The starting design is an 84-residue helical minibinder that finds no well-defined place to sit on its target. That target is a rhodanese domain-containing protein from Bacteroidota, and the sequence used here may be a single domain of it.

The target: MISGISEAKLKDWEQAQKPFQLIDVREADERVAHNIGGDWIPLGEIIRRREEISREIPVVFYCRKGIRSQIAIQRLLGTGQFNSDLLFNLTGGIGEG

The starting binder: DEDVSDDAMESLIQDVFNKLQEKDPAAFQAMYAALEAGEDPDSPEMQRHARRLARVSPAFARFVREHPNGASRFFRHLQRLMQQ

A model of the two together, with the target as the first chain:
């Protein structure tokens, strides 16, 4: 099961100053054009760079529509090294055509 | 008819993921595992998944009705994203 988080809930976390890591899994051209911050780890690099991803606080993954970020989470869970309760998909992504 | 843009296809995939994961998590995992293993988008197994998707996602049902080989196109696009 992959947990989703809405933009509204993410804003609630930001307002409450709740510690979390934000990860953009999109490609370089998308990142340069527009983003909402966080660390940038493209989907194809997510396993190789998994050491950069927290196992202690919530981690929110995003992309344009929420699919690539969900794939990233599935891959990380497949390693057996991550707690599914701490990995969140930003539902619907951040848009951008 | 019209182009099916990458944006439109990806919006449809997200709708399907949300609805299937909520309504039938086991079916979601089975579909995902089959696609990640390289199952043929046209196979009987994937046809069964397409029927399930049409029941949970009106947008998916409409897409399949309106586009030749819609289910296969959907799964092929999703597999391409999974191979990044």
């Amino acid at each position: 099961m992959i947990s989703g988080i809405s933009e509204a809930k993410l804003k609630d976390w930001e307002q409450a100053q709740k510690p979390f890591q934000l990860i953009d899994v999109r490609e370089a051209d998308e990142r340069v054009a527009h983003n909402i911050g966080g660390d940038w780890i493209p989907l194809g690099e997510i396993i190789r760079r998994r050491e950069e991803i927290s196992r202690e606080i919530p981690v929110v993954f995003y992309c344009r529509k929420g699919i690539r970020s969900q794939i990233a989470i599935q891959r990380l869970l497949g390693t057996g090294q991550f707690n599914s309760d701490l990995l969140f998909n930003l539902t619907g992504g951040i848009g951008e055509g | 008819d019209e182009d099916v843009s990458d944006d439109a296809m990806e919006s449809l995939i997200q709708d399907v993921f949300n609805k299937l994961q909520e309504k039938d998590p086991a079916a979601f995992q089975a579909m995902y595992a089959a696609l990640e293993a390289g199952e043929d988008p046209d196979s009987p197994e994937m046809q069964r998944h397409a029927r399930r998707l049409a029941r949970v996602s009106p947008a998916f049902a409409r897409f399949v009705r309106e586009h030749p080989n819609g289910a296969s196109r959907f799964f092929r696009h999703l597999q391409r994203l999974m191979q990044q």

Nothing here is measured: the structures and the effects on binding are a prediction model's estimates, presumably sensible ones. Each step makes one or more swaps in the incumbent, the best design up to that point. Swaps are always in the binder, and target residues are identified as such.

What does E10Q+N18R+Y32R do to the starting design? E10 and N18 lie in helix 1 and Y32 in helix 2, and without a settled pose none has a known partner. Predicted binding is weaker, so the start remains the incumbent. The variant cannot be placed reliably either, which leaves no contacts to explain the drop.

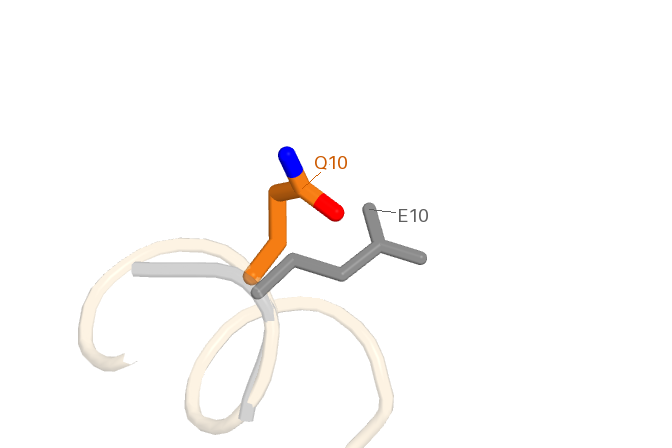
E10Q, with the old binder overlaid on the new pose and no target residue near enough to draw; close-ups show old side chains in gray, new ones in orange and target residues in blue. The close-ups each come from a single predicted structure, whose polar contacts are dashed; the description keeps to bonds found in a majority of the models.

How does K23N+A26Q fare? It replaces a lysine in helix 1 and an alanine in helix 2, neither with assignable contacts, by neutral amides. Computed binding is about the same, and the swaps are dropped. Neither new residue keeps a hold on the target, which may be why they matter little.

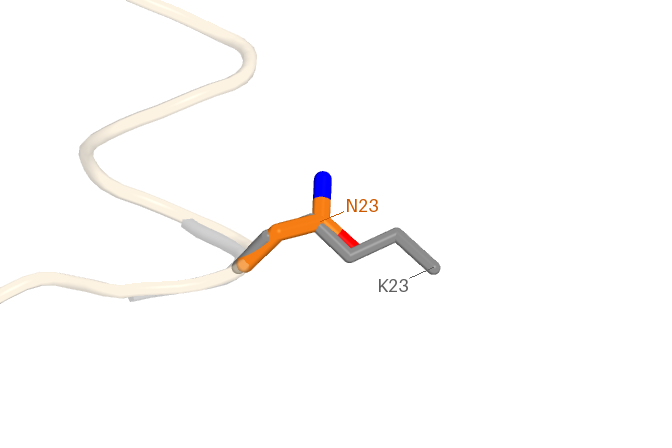
K23N, with the old binder overlaid on the new pose and no target residue in range.

What happens with E10F+Q21L? Two polar residues of helix 1, their partners undefined, become hydrophobic. This variant is predicted to bind more weakly, and the start stays. The binder still has no dependable position, so the cause cannot be read from contacts.

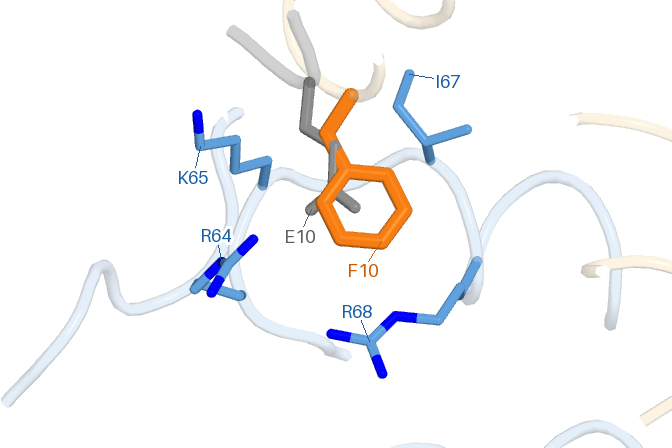
E10F beside target residues R64, K65, I67 and R68.

What comes of Q14N+N18T? Both swaps put shorter polar side chains on helix 1, where the old residues have no defined contacts. Computed binding goes up, and this design becomes the incumbent. The binder now settles with N14 against the target's I67 and hydrogen-bonded to its Q70, while T18 has no lasting contact at this stage. The shorter amide may help fix the helix in place, though the two swaps are not tested separately.

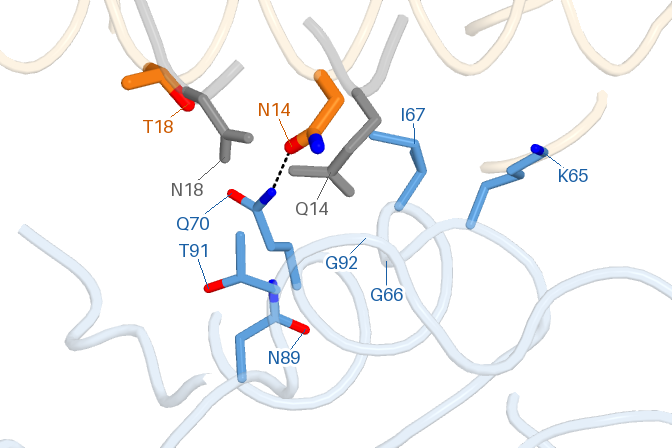
Q14N+N18T among target residues including K65, G66, I67 and Q70.

What is the effect of I13A alone? I13, in helix 1, rests against the target's I67, and alanine cuts it back to a methyl group. Predicted binding is much stronger, and the swap is kept. A13 still meets target I67, and binder E10 and F17 now join it there, while binder F28 reaches target Q74. Binder D7 also loses an unfavorable closeness to the like-charged target E96, although N14 slips off target I67 and M82 off target I71. The isoleucine probably props the surfaces apart, and the smaller residue lets its neighbors close in.

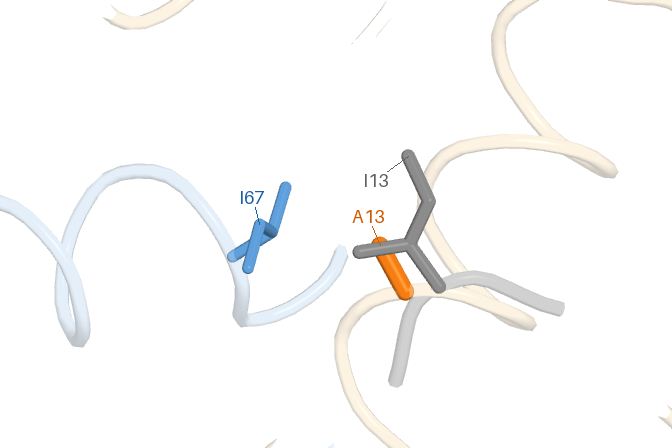
I13A next to the target's I67.

How does the incumbent respond to D6E+R52T+L78M? D6 in helix 1 and R52 in helix 3 have no regular partners, while L78 in helix 5 leans on target I67. The design is predicted to bind more tightly, and all three swaps carry forward. M78 keeps that contact, and E6 and T52 stay free. Elsewhere, binder Q21 gains a hydrogen bond to target Q74 and M82 returns to target I71, as F17 leaves target Q70. Flexible methionine may ease the fit, but its share cannot be separated out.

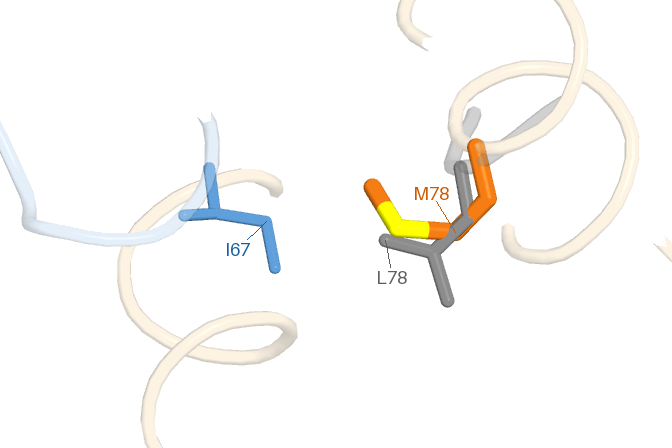
L78M next to the target's I67.

What does Y32F do? Y32, in helix 2, lies against target Q74, and the swap removes only its hydroxyl group. Computed binding goes down sharply, so tyrosine stays. F32 touches target I71 and Q74, and binder E36 gains a salt bridge to target R75. In helix 1, however, E10 comes off target I67, N14 comes off target G66, and T18 loses the hydrogen bond it has by now formed with target Q70. The hydroxyl seems to favor a seating of helix 2 that keeps helix 1 engaged.

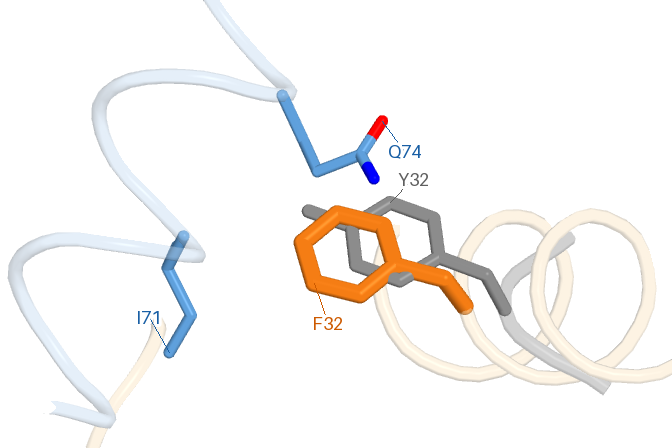
Y32F with target residues I71 and Q74.

Where does F17M+E22V+Q29D lead? In helix 1, F17 presses on target I67 and E22 grazes target M1, while Q29 in helix 2 just reaches target Q74. Predicted binding is far weaker, and the incumbent stands. M17 still contacts target I67, but V22 and D29 have no steady partners. Hydrogen bonds vanish from binder N14 and T18 to target Q70, and from Q21 to target Q74. Losing this polar network is a plausible cause, whichever swap disturbs it.

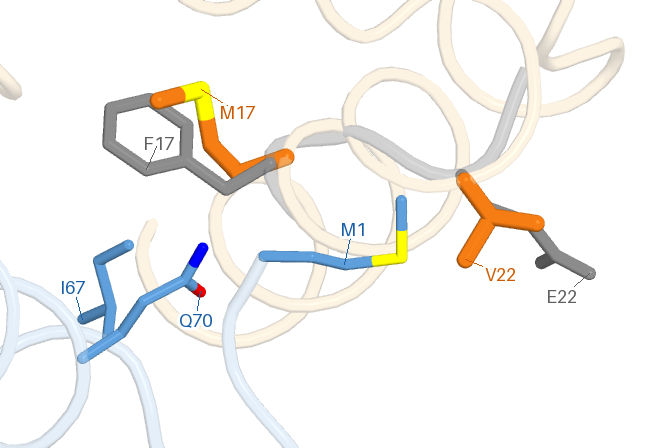
F17M+E22V with target residues M1, I67 and Q70.

What about E10K+Y32L? E10 forms a salt bridge with the target's R64 and lies along its K65 and I67, and Y32 sits on target Q74. The variant is predicted to bind much more weakly and is set aside. It no longer has a reliable pose. Lysine would bring positive charge to an already positive patch, and leucine lacks the tyrosine's ring and hydroxyl, so either swap could be responsible.

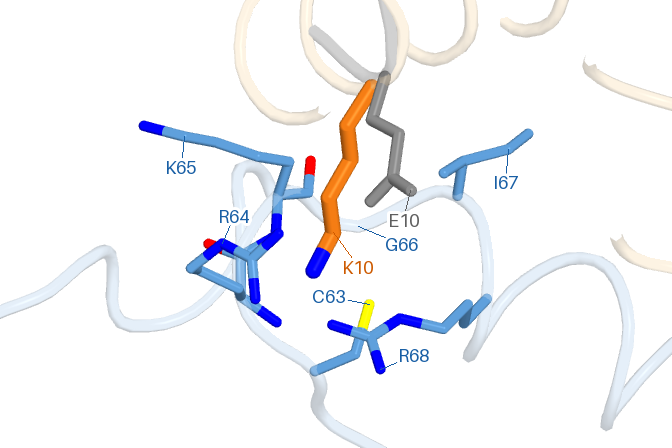
E10K overlaid on the earlier design's pose, near target residues including R64, K65, I67 and R68.

How does E10I+Q83N compare with the incumbent? E10 again starts from its contacts with target R64, K65 and I67, and Q83 in helix 5 brushes target R75. Computed binding goes down steeply, and neither swap is kept. The pose is again undefined. Since Q83 is marginal, the likelier cause is the removal of an acid that suits this basic stretch of the target, though that remains an inference.

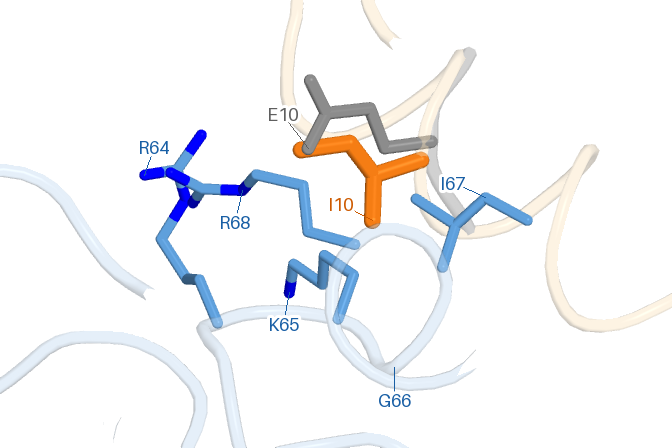
E10I overlaid on the earlier design's pose, near target residues R64 through R68.

What follows from A71P+R76E? Both positions are in helix 5, and neither is in regular touch with the target. Predicted binding is stronger, making this the incumbent. P71 and E76 also stay off the target, and binder M78 loses its contact with target I67, so the contacts do not explain the gain. Proline might steady the start of the helix, or the charge reversal might suit a target site rich in positive residues.

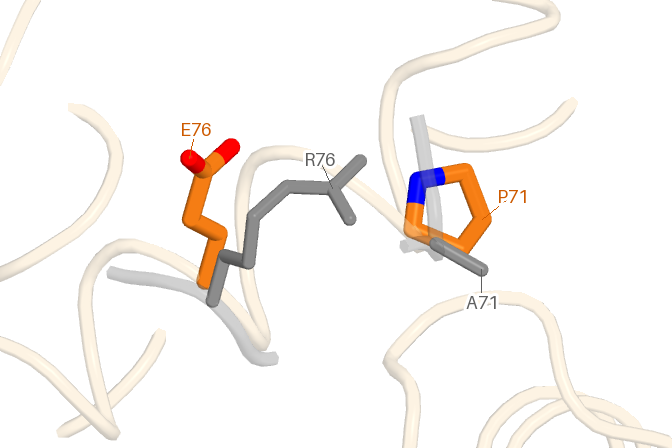
A71P+R76E, with no target residue close enough to show.

What does S11E+P68G+Q79N bring? S11 in helix 1 skims target K65, while P68 in a loop and Q79 in helix 5 have no steady partners. Computed binding is essentially unchanged, and the incumbent stays. E11 lies against target K65 and forms a salt bridge with it, while G68 and N79 remain free. Binder N14 and M78 pick up target I67 and F17 picks up target Q70, but L81 lets go of target R68. The changes may offset one another, and an exposed salt bridge often adds little.

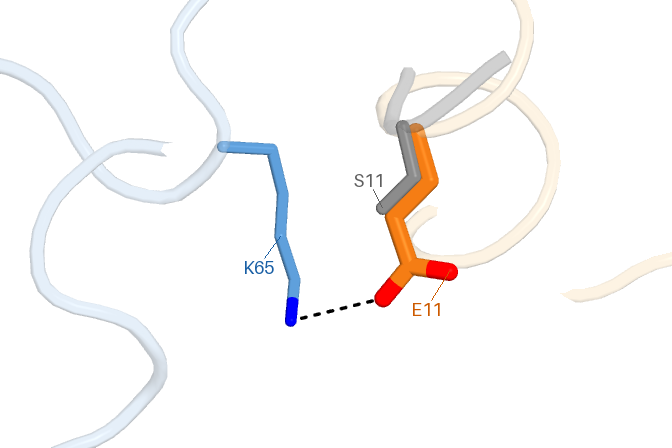
S11E beside the target's K65.

How does S11E+A54L+S72R turn out? S11 has its light touch on target K65, and A54 in helix 3 and S72 in helix 5 lie outside the interface. The design is predicted to bind more weakly and is discarded. E11 again pairs with target K65, and L54 and R72 find no partners. Binder E10 gains a salt bridge to target R68, F17 meets target Q70 and M78 meets target I67, while E22 leaves target M1 and L81 leaves target R68. This mixed picture does not account for the decline.

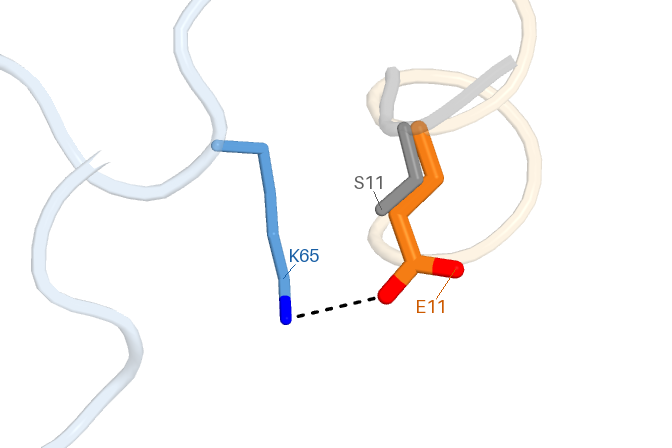
S11E and target residue K65.

What is the result of Y32F+S72R? Y32 rests on target Q74, and S72 makes no lasting contact. Predicted binding is much weaker, leaving the incumbent in place. R72 stays clear, F32 meets target I71 and Q74, binder E36 pairs with target R75, and F17 reaches target Q70. Meanwhile N14 loses target G66 and its backbone hydrogen bond to target Q70, and T18 loses its bond to that same glutamine. The resemblance to Y32F alone points to the missing hydroxyl.

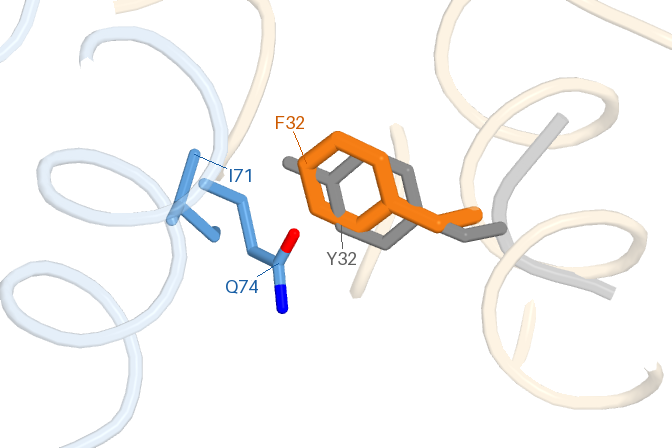
Y32F beside the target's I71 and Q74.

What happens under S11E+Y32F+A59R? S11 grazes target K65, Y32 contacts target Q74, and A59 in helix 4 has no regular partner. Computed binding goes down a long way, and the swaps are dropped. E11 only brushes target K65, R59 stays free, and F32 spans target I71 and Q74. Binder N14 bonds to the backbone of target K65, E36 pairs with target R75 and Q84 touches target E27. These additions apparently cannot replace the links from N14 and T18 to target G66 and Q70 that break once more.

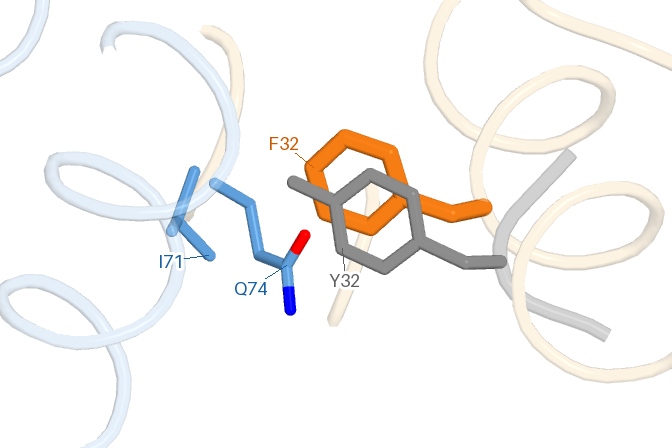
Y32F shown against target residues I71 and Q74.

And S11E+Y32F by themselves? The old residues again touch target K65 lightly and target Q74 more fully. This pair is predicted to bind far more weakly, so the incumbent holds. E11 does form its salt bridge with target K65, and N14 gains that lysine's backbone and target I67. F32 and E36 repeat their contacts, and N14 and T18 suffer the same losses at target G66 and Q70. The salt bridge seems unable to offset the rearrangement that accompanies F32.

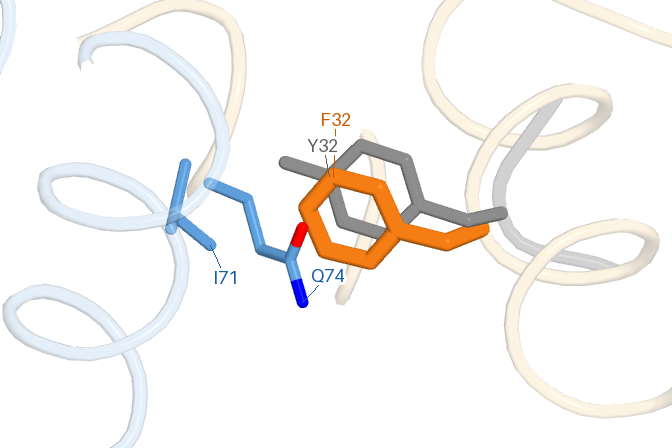
Y32F near the target's I71 and Q74.

What does S11E+R55K change? S11 just reaches target K65, and R55 in helix 3 has no steady contact. Predicted binding is much weaker, and neither swap carries forward. E11 makes its salt bridge to target K65, K55 stays off the target, and binder M78 regains target I67. Nothing in these contacts explains so large a fall. R55 may matter within the binder, but it is never changed alone.

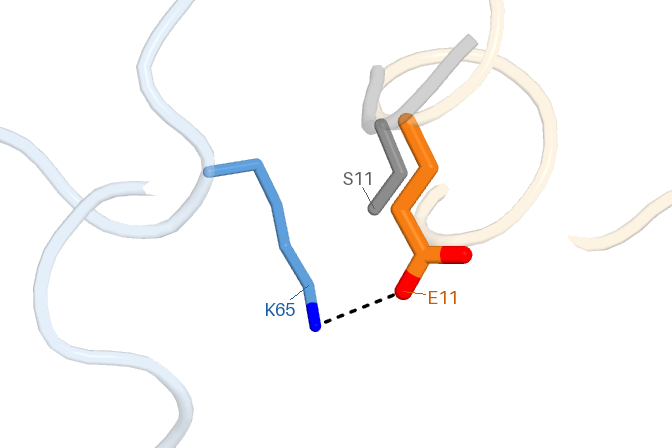
S11E with the target's K65.

How does Y32F+A54L do? Y32 lies on target Q74, while A54 is outside the interface. Computed binding goes down heavily, and the incumbent is retained. L54 finds no partner, and F32 again touches target I71 and Q74. Binder E36 pairs with target R75, M78 meets target I67, and Q84 bonds backbone to backbone with target G44. The familiar losses of N14 and T18 at target G66 and Q70 recur, again suggesting that F32 unseats helix 1.

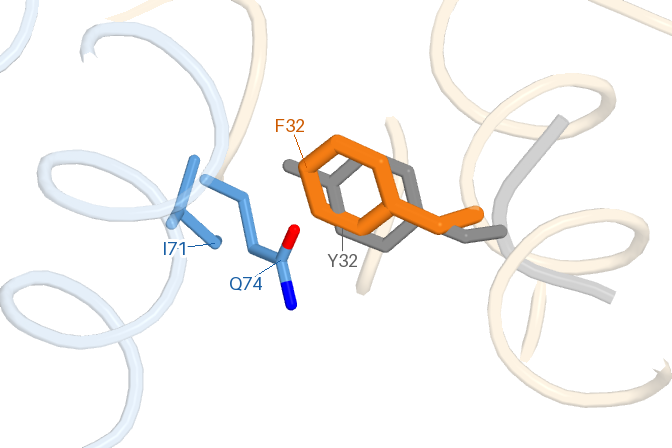
Y32F alongside target residues I71 and Q74.

The best design overall is therefore D6E+I13A+Q14N+N18T+R52T+A71P+R76E+L78M. It has a confidently modelled interface and is predicted to bind much more tightly than the start.

Its sequence: DEDVSEDAMESLANDVFTKLQEKDPAAFQAMYAALEAGEDPDSPEMQRHARTLARVSPAFARFVREHPNGPSRFFEHMQRLMQQ

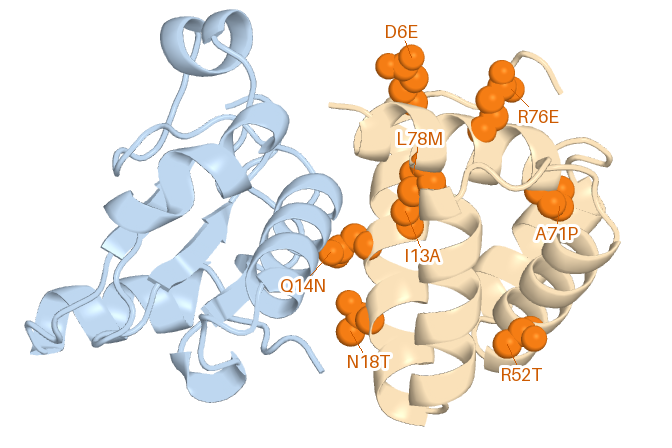
The whole final complex, with the target in pale blue, the binder in pale orange and side chains that differ from the start as orange spheres.

The predictions favor a binder that fits closely around the target's I67 and hydrogen-bonds to its Q70. Helix 1 does most of this. It wants a small residue at 13, the clearest single gain, with E10 and F17 flanking the same target isoleucine. Neutral polar side chains suit positions 14, 18 and 21, which all bond to target Q70, and Q21 also reaches target Q74 and the backbone of target I2, beside binder E22 on target M1. Acids at 7 and 10 suit the target's basic R64 and K65, with D7 supplying the salt bridge to that arginine in the final model.

In helix 2, aromatic F28 and Y32 cover target Q74, and position 32 favors tyrosine, hydroxyl included. At the binder's far end, hydrophobic L81 and M82 rest on target R68 and I71 respectively, and M82 and Q84 make backbone hydrogen bonds to target R75.

The predictions argue against bulk at 13 and phenylalanine at 32. Less firmly, because those swaps come in groups, they argue against replacing E10 or F17, and they show no benefit from glutamate at 11. Extra salt bridges at the rim appear to be a poor trade for the hydrogen bonds between helix 1 and the target's Q70.